# Designing a minibinder for a BFN domain-containing protein from Spirochaetales

Target sequence: MMKQHKQAHIIAILYDETQDRPFVLLQVDEISSYISIPIDAFEASSLIMTSESLVTPHPMIHDALAQFLNKHAFKARYVELWGSPLSGYFGCFRYRRLFFQYHLALGPADCLILALRLHLPIYIDISMVSTAQKSIPLHLSNDSGNVQILYLDAHQQFQTFF

Starting binder: RRRRRRRRYLRIKRLFEKLFRALLSKLLDVASNGDSDPKEIYYYAKQLEMATDNMEALEEWFEEEEEEEERRR

Predicted complex (target, then binder):
């Protein structure tokens, strides 16, 4: 898989008022291209909580999974995403114990939450990278646009766009 | 330190309220449409329930942080 994907980072959560839908925005490393993945409001709020490193009394299921993996000596490795706007998006969480490799199919938002929680690399399949856009719809969200920034990642790479 | 934590809480709370209002608006639109698929109504209602859980978790986090600050005095 090494030559068939690129690493990416979460940089923002956006809201498109015309679709009443949030999106998570990924920046593909080493190039000026972006991928937006539609998510629901629960997934968006969960990503925000994870990105803020909130320690709540009632842990998310991703926290429980992390505890389970650690308790049983599994090592989380990375997450993979693939798909397109036409086919939909898919994800996979890869982990290991001793000499054995394992995977768990997850929705893209769950993979991203897990990657943030466990500090895992996020890999984007090369066919999905080919769908990346050179510009962010943020230039359309100047308070009169249909897309708004809900949250910026700790990198703060998009503050200069406003 | 206390002002920074409260400011962070309020910022996150406003984001959650925006997401919640959007989801509620969508549910009400779907529910008021006489041709809506019952499964679609159930889907949005379930998402609203789960989003409420996240809002409650945020409130619990802030309450615990305030109690910790009071104990340190």
């Amino acid at each position: 898989m090494m030559k068939q994907h690129k690493q990416a980072h979460i940089i923002a959560i956006l809201y498109d008022e015309t679709q009443d839908r949030p999106f998570v925005l990924l920046q593909v490393d080493e190039i000026s291209s972006y991928i937006s993945i539609p998510i629901d409001a629960f997934e968006a709020s969960s990503l925000i909580m994870t990105s803020e490193s909130l320690v709540t009394p009632h842990p998310m299921i991703h926290d429980a999974l992390a505890q389970f993996l650690n308790k049983h000596a599994f090592k989380a490795r990375y997450v993979e995403l693939w798909g397109s706007p036409l086919s939909g998006y898919f994800g996979c969480f890869r982990y290991r114990r001793l000499f054995f490799q394992y995977h768990l199919a997850l929705g893209p938002a769950d993979c991203l939450i897990l990657a943030l929680r466990l500090h895992l690399p996020i890999y984007i399949d090369i066919s999905m990278v080919s769908t990346a856009q050179k510009s962010i719809p943020l230039h359309l969200s100047n308070d009169s646009g249909n897309v708004q920034i809900l949250y910026l990642d700790a990198h703060q790479q998009f503050q200069t766009f406003f | 330190r206390r002002r920074r934590r409260r400011r962070r809480y309020l910022r996150i709370k406003r984001l959650f309220e925006k997401l919640f209002r959007a989801l509620l608006s969508k549910l009400l639109d779907v529910a008021s449409n006489g041709d809506s698929d019952p499964k679609e109504i159930y889907y949005y209602a379930k998402q609203l329930e789960m989003a409420t859980d996240n809002m409650e978790a945020l409130e619990e986090w802030f309450e615990e942080e305030e109690e910790e600050e009071e104990r340190r005095r």

All structures and outcomes here are computed, with each effect inferred by comparing predicted complexes rather than measured.

## The middle of both helices

Would you keep the binder's Asn54Leu variant or drop it? Drop it; predicted binding suffers badly. Asn54, on the binder's second helix, hydrogen-bonds to the target's Ser45, Ser46 and Phe42 backbone. With leucine, no reliable complex emerges, suggesting that the site prefers a small polar side chain.

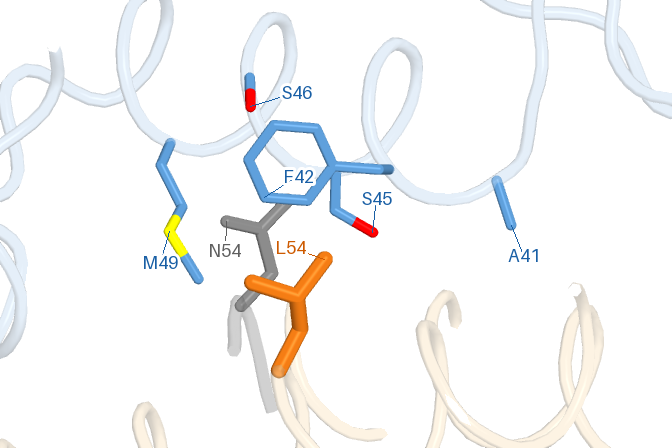
Asn54Leu near target Phe42, Ser45 and Ser46, with the old side chain gray, the new one orange and target residues blue. These views use one predicted model apiece and draw its polar contacts as dashes; a bond that most other predictions lack is treated as absent in the text.

Does Ile12Phe/Leu19Tyr/Gln47Ser improve recognition of the target? No, predicted recognition worsens sharply, and the binder's placement becomes uncertain. Its Ile12 lay against target Glu52, its Gln47 against Asp40, and its Leu19 among Pro22, Ala44, Ser45 and Leu150. The aromatic rings may crowd the first helix, but no single replacement can be blamed.

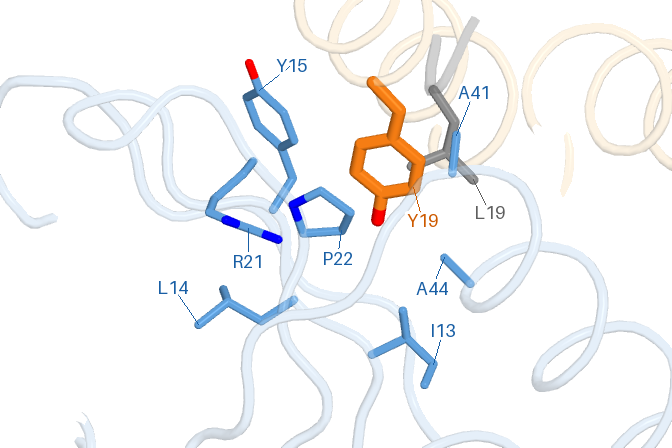
Leu19Tyr among target Tyr15, Pro22, Ala41 and Ala44.

Is Leu19Gln an improvement over the running best, still the starting design? No, it is predicted to be a long step backward, with no convincing docked position. Glutamine is close to leucine in size, so the likely problem is burying a polar amide against target Pro22, Ala44 and Leu150.

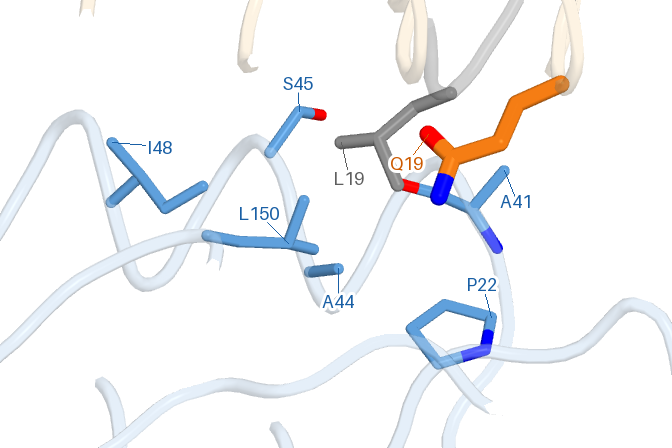
Leu19Gln beside target Pro22, Ala44, Ser45 and Leu150.

Could Leu15Met/Asn54Asp cost the binder some of its grip? No, the modelled grip tightens, and this becomes the running best. The binder shifts: Met15 rests on target Ile13 and Tyr15, whereas leucine touched Ile48, Leu150 and Tyr151. Asp54 gives up asparagine's hydrogen bonds but stays against target Met49, and binder Leu19 gains target Tyr15 and Ala41. The new packing may outweigh the lost polar contacts, though the replacements share the credit.

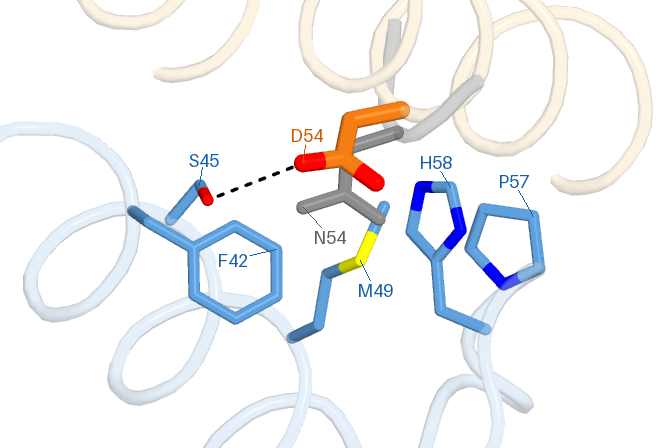
Asn54Asp near target Ser45, Met49 and His58, with the old binder laid onto the new pose.

Would you keep Arg11Glu/Leu19Glu/Asp54Asn or drop it? Drop it; predicted binding falls steeply and no dependable complex forms. Binder Arg11 only grazed the target and Asp54 touched Met49, while Leu19 sat deep among target Tyr15, Pro22, Ala41 and Ala44. Since even glutamine fared poorly there, a buried charge is the leading suspect.

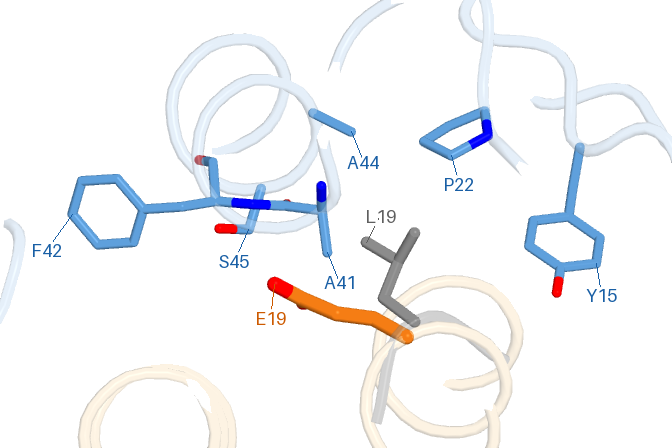
Leu19Glu near target Tyr15, Pro22 and Ala44, with the variant laid onto the earlier pose.

Does Arg14Phe/Asp54Asn improve recognition? No, computed recognition worsens. Neither side chain at binder position 14 holds a steady contact. Asn54 recovers its hydrogen bonds to target Phe42, Ser45 and Ser46, but the binder shifts and its Met15 leaves target Ile13 and Tyr15. Those bonds may favor an arrangement that packs the first helix less well.

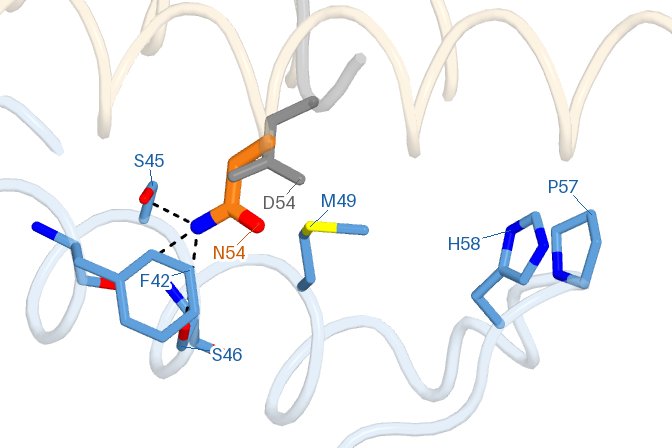
Asp54Asn beside target Phe42, Ser45 and Ser46.

## Around the target's Glu52 and the adjoining loop

Is Trp61Arg an improvement over the running best? Yes, a predicted improvement, and it is carried forward. Tryptophan simply leaned on target Leu54. Arginine preserves that contact and adds a salt bridge and a backbone hydrogen bond to target Glu52. Its long stem and charged tip seem well suited to a hydrophobic residue beside an acid.

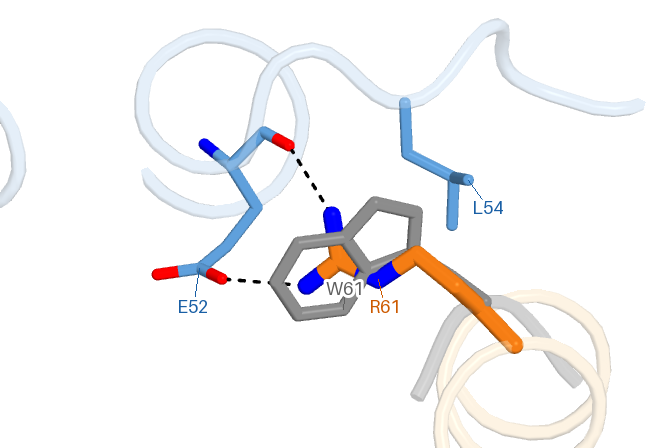
Trp61Arg next to target Glu52 and Leu54.

Could Phe16Tyr/Asp54Gln/Ala57Gln cost some grip? Yes, the predicted grip loosens greatly, leaving no trustworthy pose. Binder Phe16 lay on target Ser45, Ile48 and Met49, Asp54 had come to hydrogen-bond with target His58, and Ala57 touched target Pro57. Each replacement adds bulk and polar atoms, which these sites may not accommodate together.

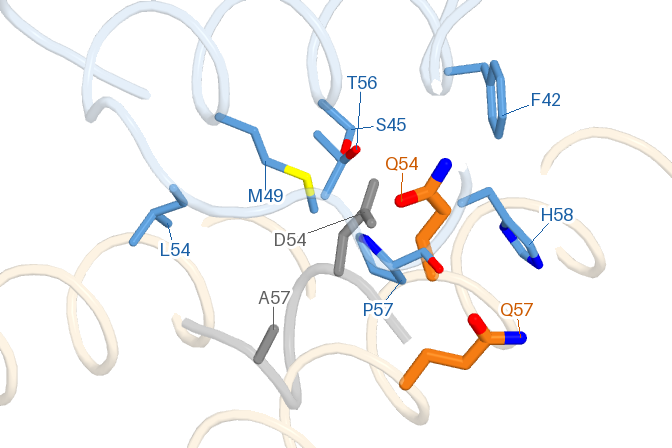
Asp54Gln and Ala57Gln near target Met49, Thr56, Pro57 and His58.

Would you keep Ile12Val/Gln47His or drop it? Drop it; modelled binding suffers heavily. The shorter Val12 retains target Leu150 but loses Glu52, while His47 touches target Phe42 as glutamine did. Binder Arg61 also loses its salt bridge, and Asp54 its contact with target Thr56. These modest changes hardly explain so large a fall.

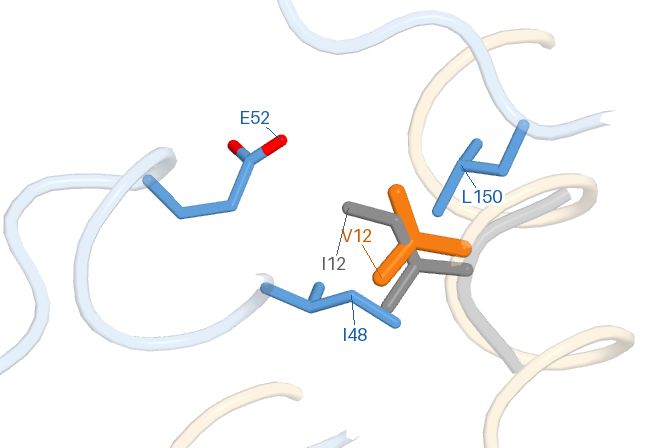
Ile12Val near target Ile48, Glu52 and Leu150.

Does Arg14Ile/Ala57Ile improve recognition? No, predicted recognition worsens. Binder position 14 loses only a glancing contact with target Gln148, while Ile57 extends beyond target Pro57 to Met49, Leu54 and Thr56. Despite the extra packing the pair does worse, and the contacts do not show why.

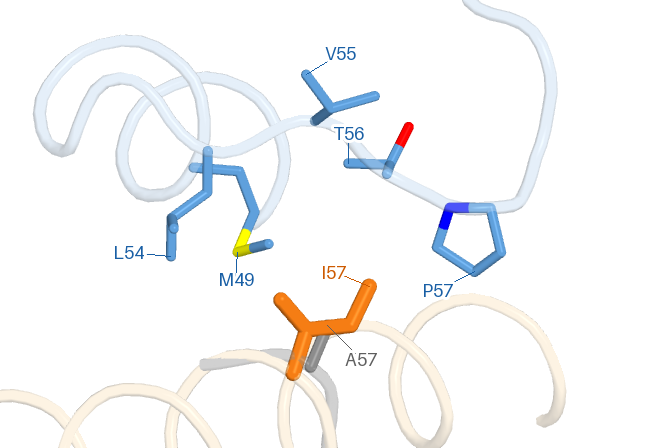
Ala57Ile against target Met49, Leu54, Thr56 and Pro57.

## The hydrophobic faces of the helices

Is Met15Lys/Phe16Leu an improvement over the running best? No, it is a large predicted setback, without a credible docking arrangement. Binder Met15 covered target Ile13, Tyr15 and Leu150, and Phe16 covered Ile48 and Met49. Adding a charge and removing a ring probably disrupts this hydrophobic patch.

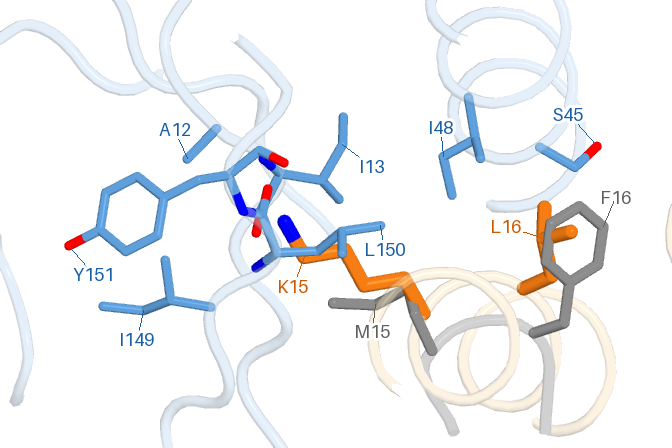
Met15Lys and Phe16Leu near target Ile13, Ile48 and Leu150, with the variant laid onto the earlier pose.

Could Met50Thr/Ala57Trp cost some grip? Yes, the computed grip loosens markedly. Thr50 keeps methionine's contacts with target Phe42 and His58, and Trp57 adds a hydrogen bond to the target's Val55 backbone. However, the binder moves, pulling its Ile12 off target Leu150 and its Met15 off Ile13. The large ring may be levering it out of place.

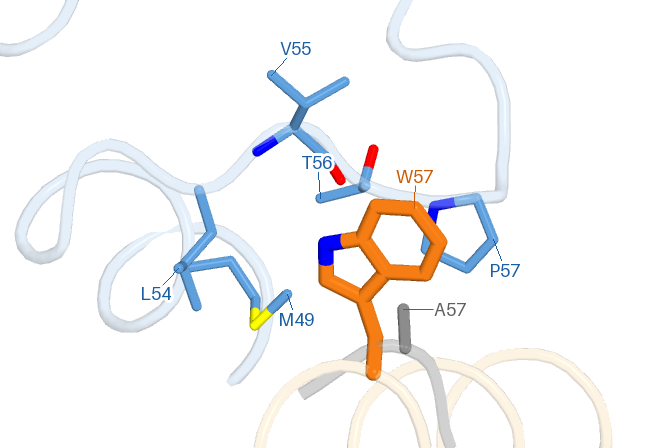
Ala57Trp beside target Val55, Thr56 and Pro57.

Would you keep Met50Asn/Ala51Ile/Ala57Val or drop it? Keep it; predicted binding improves, making this the running best. Asn50 still touches target Phe42 and His58. Ile51 packs against target Phe42 and Ser45, which alanine scarcely reached, and Val57 adds target Met49 and Leu54 to Pro57. Modest extra bulk plausibly fills gaps, although no replacement is tested alone.

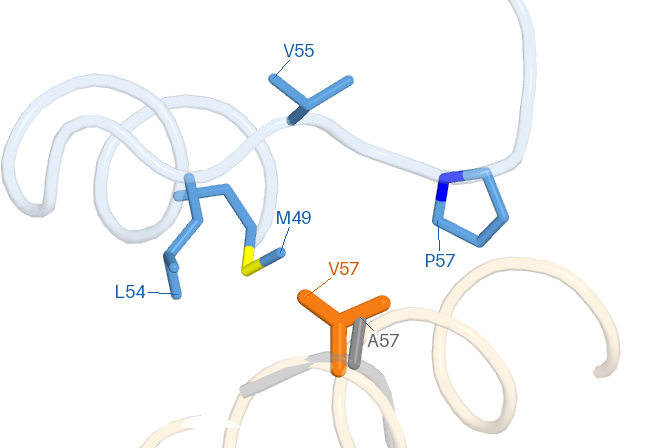
Ala57Val against target Met49, Leu54 and Pro57.

## The edges of the interface

Does Ala22Ser/Gln47His improve recognition? No; predicted recognition is essentially unaffected, so the running best stays. Ser22 remains on target Tyr15 and adds a hydrogen bond to the Asp20 backbone. His47 keeps target Phe42, but binder Ile51 loses it. The small gain and loss may cancel.

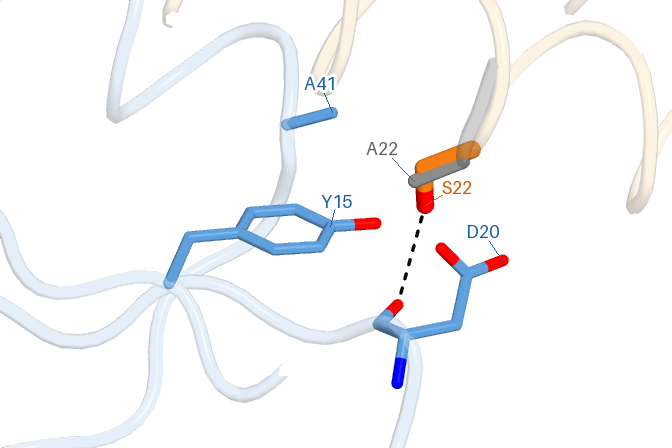
Ala22Ser near target Tyr15 and Asp20.

Is Lys18Arg/Gln47His an improvement over the running best? No, it is predicted to be on par and is not adopted. Like lysine, Arg18 pairs with target Glu17 and touches Tyr15 and Gln148, suggesting that either long, positive side chain serves. Again His47 touches target Phe42 while Ile51 slips off it.

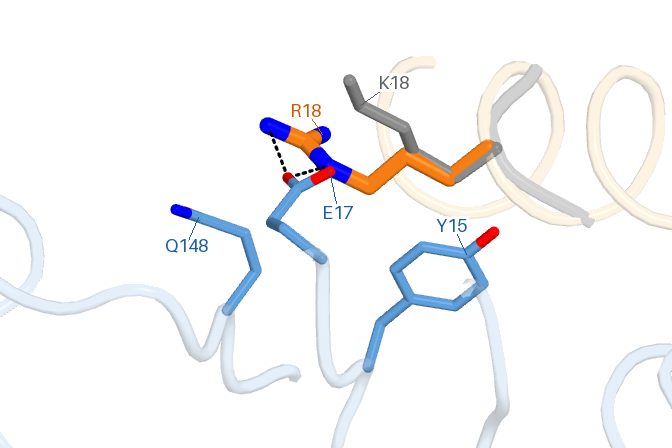
Lys18Arg beside target Tyr15, Glu17 and Gln148.

Could Arg8Lys/Ile51Val/Arg61Gln cost some grip? Yes, the modelled grip loosens. Lys8 preserves the salt bridge to target Glu52, but Val51 no longer reaches target Ser45. Gln61 keeps target Leu54 while losing both bonds to Glu52, a likely contributor given what arginine gained there on its own.

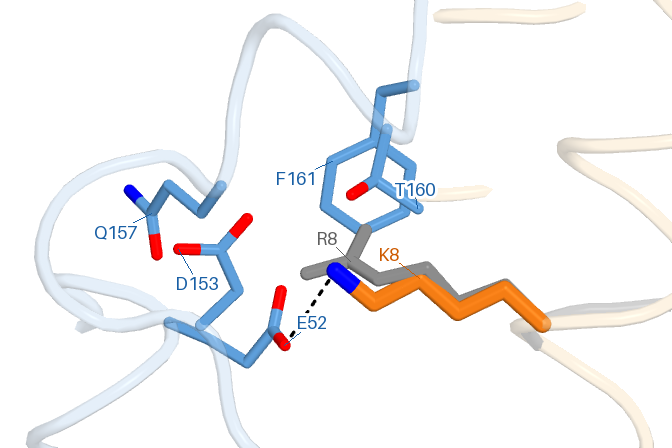
Arg8Lys near target Glu52 and Asp153.

Would you keep Arg8His/Ile12Val/Lys18Arg or drop it? Either way; predicted binding barely shifts, and the running best stands. His8 trades the salt bridge to target Glu52 for a hydrogen bond, Val12 retains only target Leu150, and Arg18 still pairs with target Glu17. Val12 and His47 have now each appeared in neutral rounds, so their earlier joint setback may depend on the pairing or the surrounding sequence.

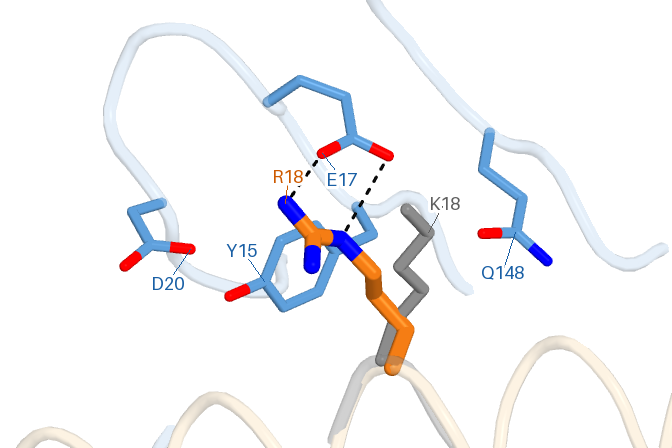
Lys18Arg near target Tyr15, Glu17 and Asp20.

Does Asn50Arg/Ile51Val/Arg61Glu improve recognition? No, computed recognition worsens. Arg50 keeps target His58 but leaves Phe42, which Val51 only brushes. Glu61 forfeits the bonds to target Glu52 and puts a like charge nearby. Binder Asp53 takes over Asp54's hydrogen bond to target His58, apparently without making up for these losses.

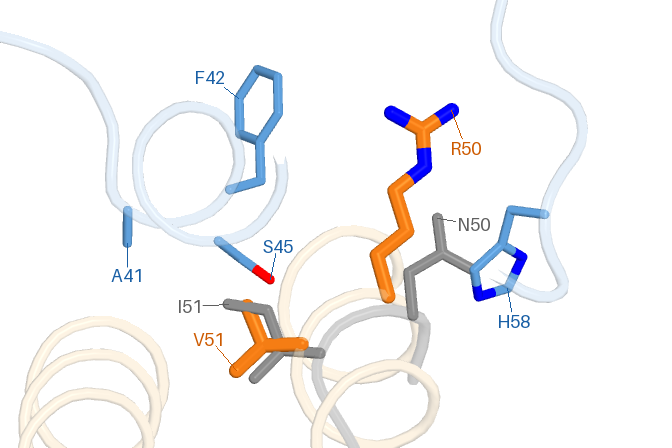
Ile51Val and Asn50Arg near target Phe42, Ser45 and His58.

## What the target wants

The best design overall carries Leu15Met/Met50Asn/Ala51Ile/Asn54Asp/Ala57Val/Trp61Arg. It forms a confidently modelled interface and is predicted to bind far better than the start.

Its sequence: RRRRRRRRYLRIKRMFEKLFRALLSKLLDVASNGDSDPKEIYYYAKQLENITDDMEVLEERFEEEEEEEERRR

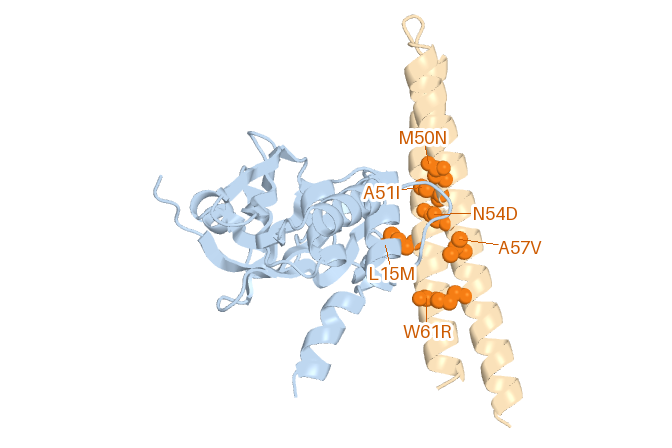
The whole final complex, with the target pale blue, the binder pale orange and side chains that differ from the start as orange spheres.

On the binder's first helix, the predictions favor a hydrophobic core: Met15 on target Ile13, Tyr15 and Leu150, Phe16 on Ile48 and Met49, and Leu19 by Pro22 and Ala44. Beside it, lysine or arginine at position 18 suits target Glu17, and positions 8, 22 and 47 appear tolerant of the modest changes tried.

On the second helix, they favor Ile51 against target Phe42, a short polar Asp54 near His58, a compact Val57 against the target loop, and Arg61 spanning Glu52 and Leu54. Of the retained replacements, only Arg61 shows its benefit in isolation.

The predictions argue against polar or charged residues at binder position 19, leucine at 54, and giving up the positive charge at 61. Less firmly, they disfavor a charge at 15 and side chains larger than valine at 57. An added hydrogen bond is a poor trade when it comes with the first helix leaving its hydrophobic patch.